Designing a minibinder against a bacterial ASCH domain-containing protein

Target sequence: MEHKMKLLPEPFELIKTRKKVIEVRLNDEKRQKIKIGDTIVFSKLPDLNEKLRVKVVGLLHYETFEQLYRDIPFKYFGREGKTLEWMLESTYKIYTREQERKYGVLGIRIELLE

Starting binder: EEEELSEEEQIVFEFLYMLYFGKESSGYVKRSEDDEDVYILVDKNGKRKKVPEEEFAKILRKVLKRIEEEKKKLQ

The predicted pose of the binder on its target:
Amino acid sequence: MEHKMKLLPEPFELIKTRKKVIEVRLNDEKRQKIKIGDTIVFSKLPDLNEKLRVKVVGLLHYETFEQLYRDIPFKYFGREGKTLEWMLESTYKIYTREQERKYGVLGIRIELLE
Amino acid sequence: EEEELSEEEQIVFEFLYMLYFGKESSGYVKRSEDDEDVYILVDKNGKRKKVPEEEFAKILRKVLKRIEEEKKKLQ
Repeated sequence: MEHKMKLLPEPFELIKTRKKVIEVRLNDEKRQKIKIGDTIVFSKLPDLNEKLRVKVVGLLHYETFEQLYRDIPFKYFGREGKTLEWMLESTYKIYTREQERKYGVLGIRIELLE
Repeated sequence: EEEELSEEEQIVFEFLYMLYFGKESSGYVKRSEDDEDVYILVDKNGKRKKVPEEEFAKILRKVLKRIEEEKKKLQ
């Protein structure tokens, strides 16, 4: 199955350069449909012309972003050298704690398809 | 003469500045639920504004140009 997602340029380039191998999302209804072996196509904001295709090679379930960040080295997110505080601050600028409580967190392990 | 950033552009600039340069940000950009084509800009006071993807794209193009200028200053 193929899933479509959009990325800001910064995380897009991290995946393109293989610095980021785990994408982190709420485990909302759309993400719950993702299965190991599926394809994700990321489109680069703002023009959506540049795309990356990846294979889902792992799914990591957590209740909170903090649990995920304490369990996985930050280099897997392309965030080597960042503090836990920075990771959480940046995360909660995108998602709310209410959404986190409602859905939980999904780490999507990806491999770039060329 | 430098081109000034609007209030919305400043919010997006500060958020991207945090991502690219690791600095703290007072404003932020939330995705709408389910990755729909609407973005929510939140200023330093918590005031929210919904921005359609088309409008967000215009903001992002301008802000990314400014980010590239900031990269040159730091190199």

None of these binders has been made or assayed, so every structure and binding effect here is a prediction.

Step 1. What do E24F and Y28K do to the starting design? The binder's loop residue Glu24 sits near the target's like-charged Glu89, and its strand residue Tyr28 rests on target Lys93. Result: the predicted effect is positive, and this design becomes the reference. Phe24 lies against target Glu85 and Trp86, while Lys28 still meets Lys93. Trading charge repulsion for aromatic packing probably helps, though the changes are not tried separately.

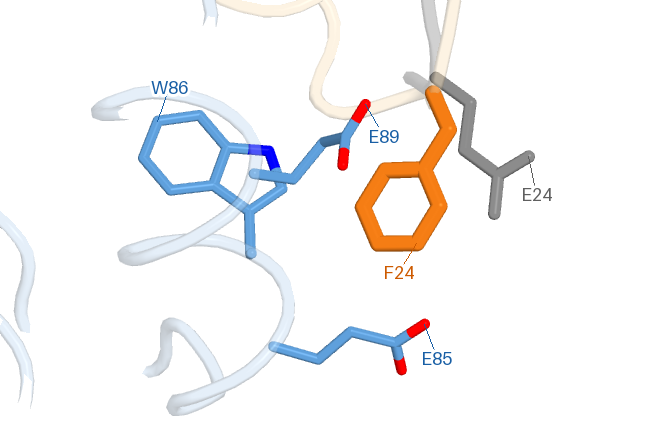
E24F near target Glu85, Trp86 and Glu89, with the old side chain gray, the new one orange and target residues blue. Dashes in these pictures mark polar contacts in a single prediction; the text goes by what most predictions agree on, which may be fewer bonds.

Step 2. How about K30R with E53T? On the binder's first strand, Lys30 hydrogen-bonds to the backbone of target Tyr92 and Tyr95 and touches Ile94 and Thr96. Glu53, on its second helix, forms a salt bridge with target Lys6. Result: the predicted effect is neutral, so the reference stands. Arg30 keeps all but the Tyr95 bond, and Thr53 hardly reaches Lys6. That salt bridge may be dispensable, or the changes may offset each other.

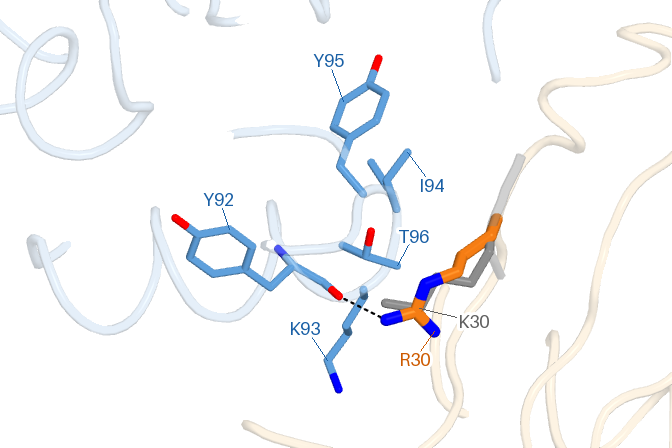
K30R beside target Tyr92 through Thr96.

Step 3. What follows from G22E and F24E in the binder's loop? Gly22 makes a backbone hydrogen bond to target Trp86, which Phe24 also contacts. Result: the pair has a negative predicted effect. Glu22 finds a salt bridge with target Lys82, but Glu24 gives up the aromatic packing and again faces Glu89. The restored repulsion plausibly contributes.

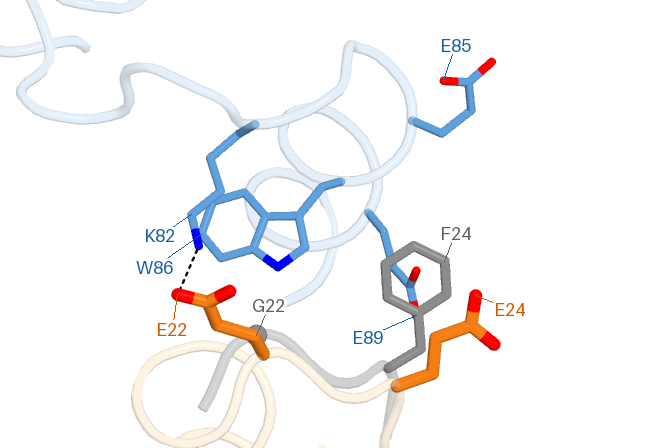
F24E and G22E with target Lys82, Glu85, Trp86 and Glu89.

Step 4. And G22S with D37E? Binder Gly22 bonds to target Trp86, and Asp37, in a later loop, pairs with target Lys6. Result: negative is the predicted effect here. Ser22 hydrogen-bonds to target Lys82 instead, and Glu37 only grazes Lys6. Both replacements of Gly22 lose the Trp86 bond, so the loop may need glycine's flexibility, although each comes with another change.

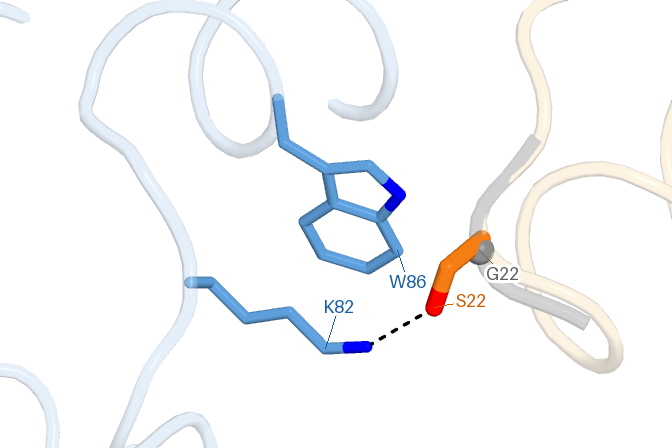
G22S near target Lys82 and Trp86.

Step 5. What happens with K30D and A57D? Binder Lys30 bonds to the target backbone at Tyr92 and Tyr95, while Ala57, on the second helix, just brushes target Pro46. Result: the predicted effect is strongly negative. Asp57 packs against Pro46, but Asp30 loses the hydrogen bonds and most of its packing. Aspartate is short and cannot donate to backbone carbonyls as lysine can, which likely matters.

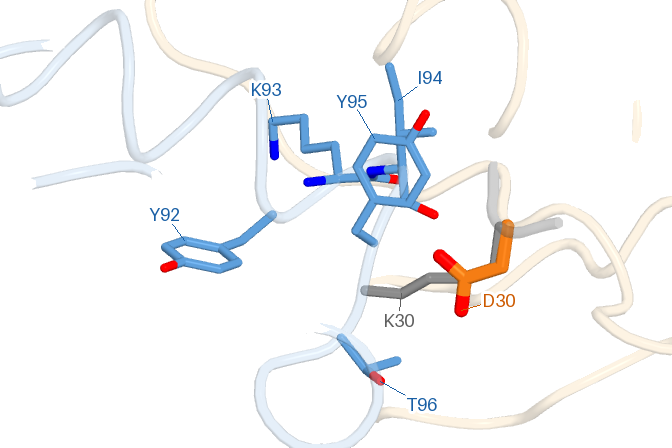
K30D beside target Tyr92 through Thr96.

Step 6. How do R31H, D37Y and E53L fare? The binder's loop residue Arg31 lies near the target's like-charged Arg25, and binder Asp37 and Glu53 each pair with target Lys6. Result: together they have a strongly negative predicted effect. The variant has no reliable placement on the target, so its contacts cannot be read. Stripping Lys6 of its acidic partners is one possible cause.

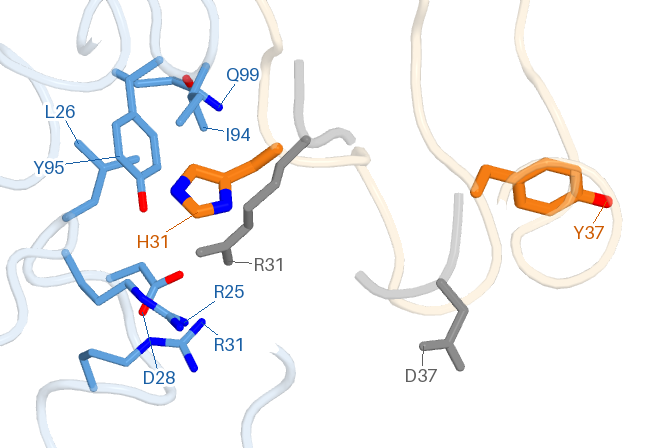
R31H and D37Y laid onto the reference pose, with target Arg25, Asp28, Arg31, Ile94 and Gln99.

Step 7. What about L19H with K30R? Leu19, on the binder's first helix, contacts target Glu10, and Lys30 bonds to the target backbone at Tyr92 and Tyr95. Result: the predicted effect is positive, making this the new reference. His19 leans on target Trp86, Arg30 keeps the Tyr92 bond, and binder Ser26 gains a backbone hydrogen bond to target Lys93. Step 2's neutral outcome hints that histidine contributes, without isolating it.

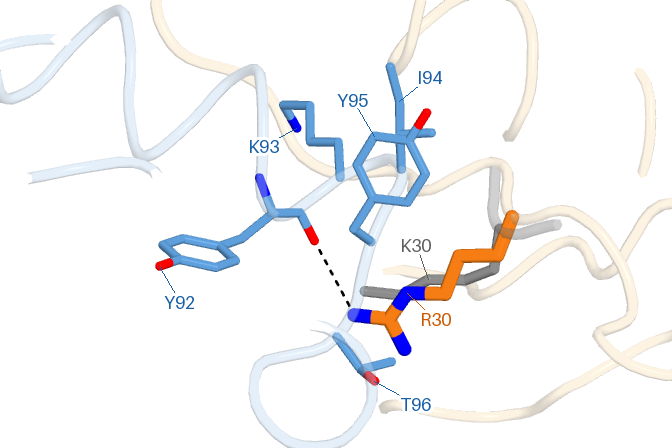
K30R with target Tyr92, Lys93, Ile94, Tyr95 and Thr96.

Step 8. Where do F24P, R30K and F56L lead? Binder Phe24 now covers target Glu85, Trp86 and Glu89, and Arg30 bonds to target Tyr92. Phe56, on the second helix, has no lasting target contact. Result: the predicted effect comes out negative. Lys30 matches arginine's contacts and Leu56 stays off the target, but Pro24 scarcely touches Glu89. Losing the aromatic ring at 24 is the most visible explanation.

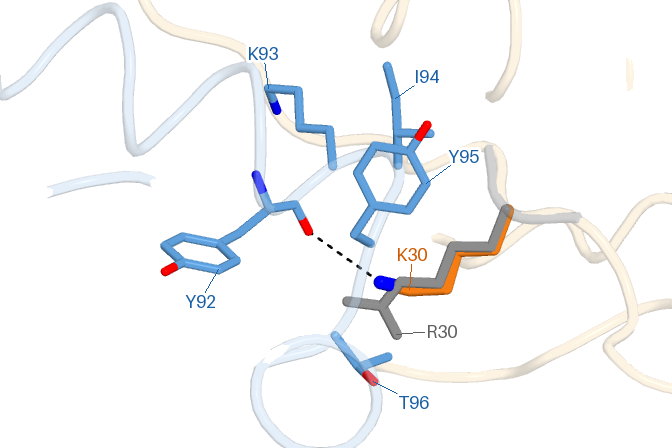
R30K beside target Tyr92 through Thr96.

Step 9. What comes of K28M and R61K? Binder Lys28 rests on target Lys93. Arg61, on the second helix, lies against target Pro46 and forms a salt bridge with Asp47. Result: these changes have a negative predicted effect. Met28 and Lys61 keep the same partners, so their contacts do not explain the decline.

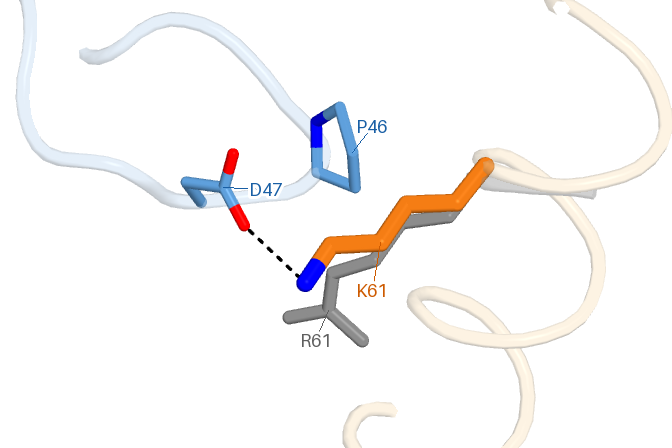
R61K with target Pro46 and Asp47.

Step 10. How does the binder's second helix respond to L60F and R61L? Leu60 sits among target Leu8, Leu45 and Pro46, and Arg61 pairs with target Asp47. Result: the predicted effect is sharply negative. Phe60 shifts to Leu8 and Pro9, Leu61 cannot form the salt bridge, and binder Leu64 loses Pro9. The ring may be too bulky for this hydrophobic patch, compounding the lost charge pair.

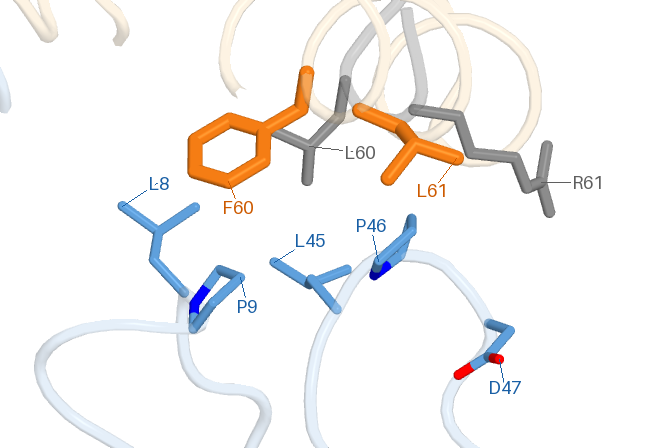
L60F and R61L with target Leu8, Pro9, Leu45, Pro46 and Asp47.

Step 11. What do F15W and M18L do on the binder's first helix? Phe15 nestles against target Leu8, Lys93 and Ile94, and Met18 against Trp86, Glu89, Ser90 and Lys93. Result: a strongly negative effect is predicted. The new residues keep those partners, and Leu18 adds a backbone bond to Trp86, but binder Phe24 loses Trp86 and Ser26 loses its Lys93 bond. The altered shapes may displace the neighboring loop.

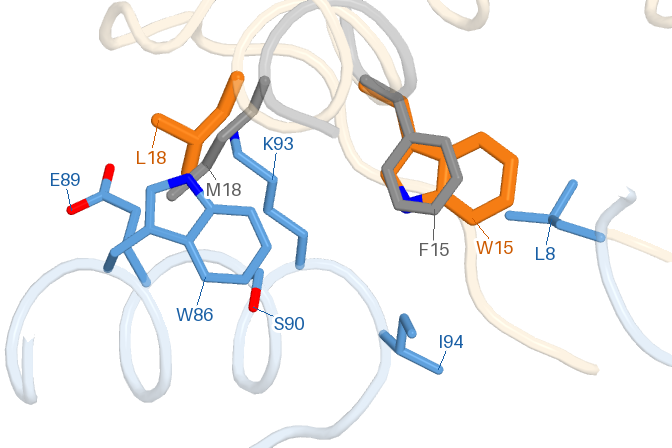
M18L and F15W with target Leu8, Trp86, Ser90, Lys93 and Ile94.

Step 12. What about A57Y, R61M and L64W along the binder's second helix? Ala57 skims target Pro46, Arg61 pairs with Asp47, and Leu64 touches Pro9. Result: the predicted effect is heavily negative. Tyr57 hydrogen-bonds to target Lys6 and meets Leu45 and Pro46, and Trp64 stays on Pro9, but Met61 has no salt bridge. The added bulk may fit poorly despite the new contacts.

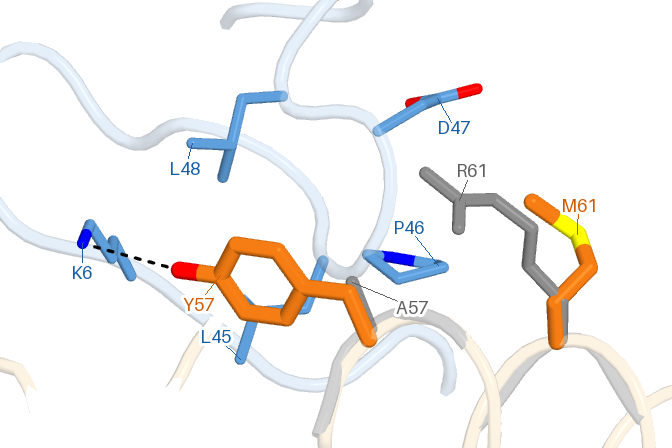
A57Y and R61M with target Lys6, Leu45, Pro46 and Asp47.

Step 13. How do M18L and R61M behave together? Binder Met18 lies along the target helix from Trp86 to Lys93, and Arg61 contacts target Pro46 and Asp47. Result: their predicted effect is negative. Leu18 keeps its partners, and Met61 touches Asp47 without pairing charges. The lost salt bridge may contribute, though step 9 suggests charge alone is not enough. The steeper declines in steps 11 and 12 point toward the bulky aromatics introduced there.

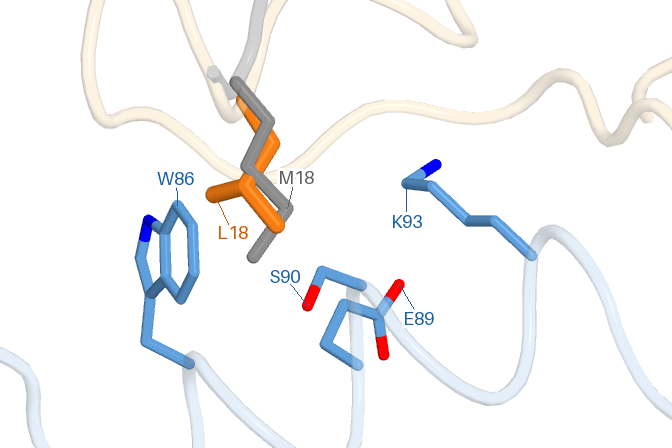
M18L with target Trp86, Glu89, Ser90 and Lys93.

Step 14. What happens with the binder loop changes E33Q and E36P? Glu33 pairs with target Lys102 and hydrogen-bonds to Tyr103. Glu36 forms salt bridges with the target's Lys30 and Arg31 but also lies near its acidic Asp28. Result: the predicted effect is negligible, and the reference stays. Gln33 barely meets the target, Pro36 makes no stable contact, and binder Asp37 loses target Lys6. These charge pairs seem to add little overall, perhaps because water competes for them.

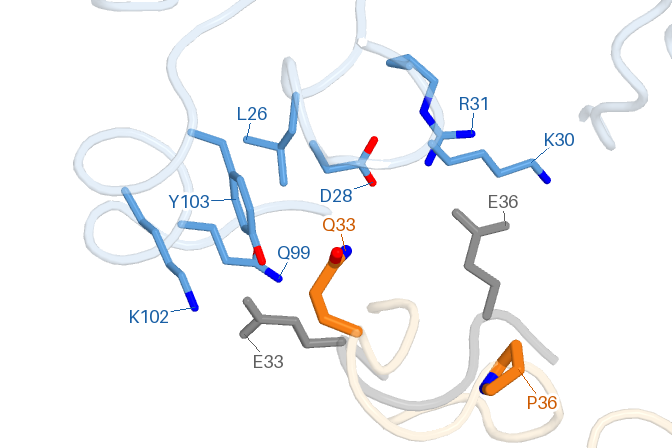
E33Q and E36P with target Asp28, Lys30, Arg31, Lys102 and Tyr103.

Step 15. And G27N, A57L and L60K? The binder's loop residue Gly27 makes a backbone bond to target Lys93, Ala57 brushes target Pro46, and Leu60 fills the patch formed by Leu8, Leu45 and Pro46. Result: the predicted effect is severely negative. No dependable bound structure emerges. Burying lysine's charge among nonpolar residues is a likely cost, though the other changes may share the blame.

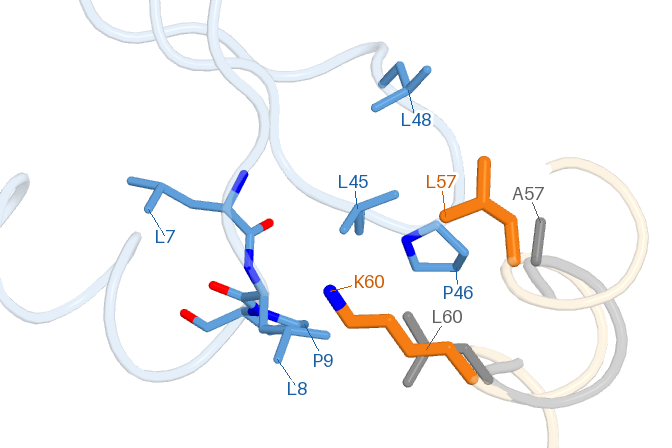
L60K and A57L laid onto the reference pose, with target Leu8, Pro9, Leu45 and Pro46.

Step 16. What do S25R, E33A and D35N bring to the binder's loops? Ser25 bonds through its backbone to target Lys93, Glu33 engages target Lys102 and Tyr103, and Asp35 has no consistent partner. Result: the trio has a positive predicted effect and becomes the reference. Arg25 keeps the backbone bond, Ala33 packs against Tyr103, and Asn35 remains free. Binder Phe24 gains target Ser90 and Lys93, while His19 moves from Trp86 to Glu10 and Met18 loses Trp86 and Glu89. This repacking may help, but no single change can be credited.

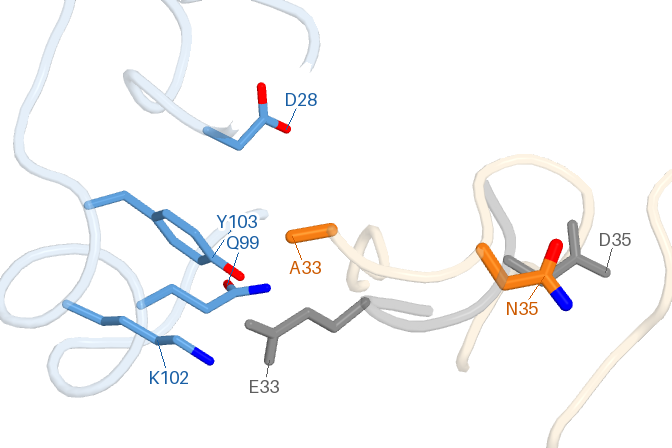
E33A and D35N with target Asp28, Gln99, Lys102 and Tyr103.

Step 17. What follows from R25S, A33G and L64A? Binder Arg25 bonds to target Lys93, Ala33 rests on Tyr103, and Leu64 on Pro9. Result: the predicted effect is strongly negative. Ser25 keeps the backbone bond, but Gly33 leaves Tyr103, Ala64 leaves Pro9, and binder Phe24 loses Ser90 and Lys93. The smaller side chains probably sacrifice useful packing.

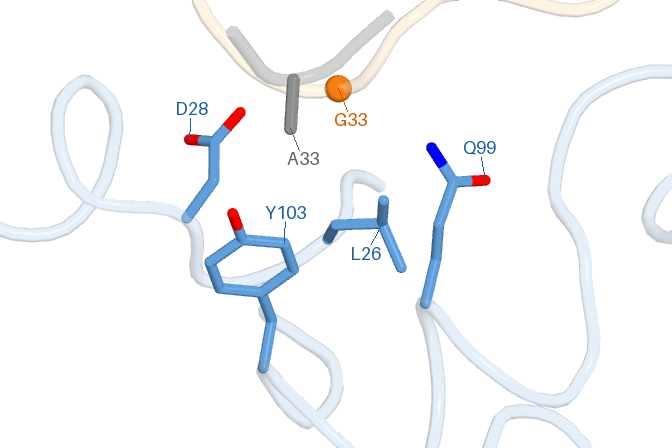
A33G with target Leu26, Asp28, Gln99 and Tyr103.

The best design comes from step 16 and carries L19H, E24F, S25R, Y28K, K30R, E33A and D35N. It is predicted to be far better than the start, with a confidently modelled interface.

Final binder: EEEELSEEEQIVFEFLYMHYFGKFRSGKVRRSADNEDVYILVDKNGKRKKVPEEEFAKILRKVLKRIEEEKKKLQ

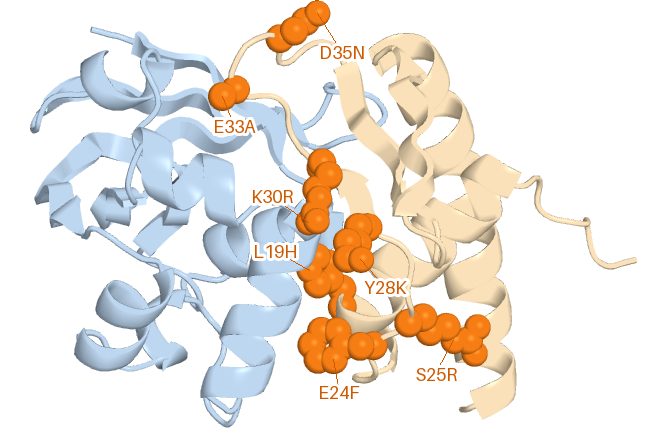
The final complex, with the target pale blue, the binder pale orange and side chains that differ from the start as orange spheres.

What does this target want from a binder? Since changes always come in groups, the preferences at single positions are inferences. The predictions favor closely fitted hydrophobic side chains: binder Phe15 on target Leu8, Lys93 and Ile94, Met18 on Ser90, Leu60 on Leu8, Leu45 and Pro46, and Leu64 on Pro9. They also favor an aromatic ring at binder position 24 against target Trp86, glycine at 22, and a small alanine at 33 against target Tyr103.

On the polar side, the binder's Val29 and Arg31 bond backbone to backbone with target Lys93 and Ile94. Binder position 30 suits a long donor, arginine or lysine, for the backbone of target Tyr92, and position 61 suits arginine facing target Asp47. The predictions argue against acids at binder positions 24 and 30, a charge at 60, bulkier aromatics at 15, 57, 60 or 64, and leaving target Lys6 without an acidic partner.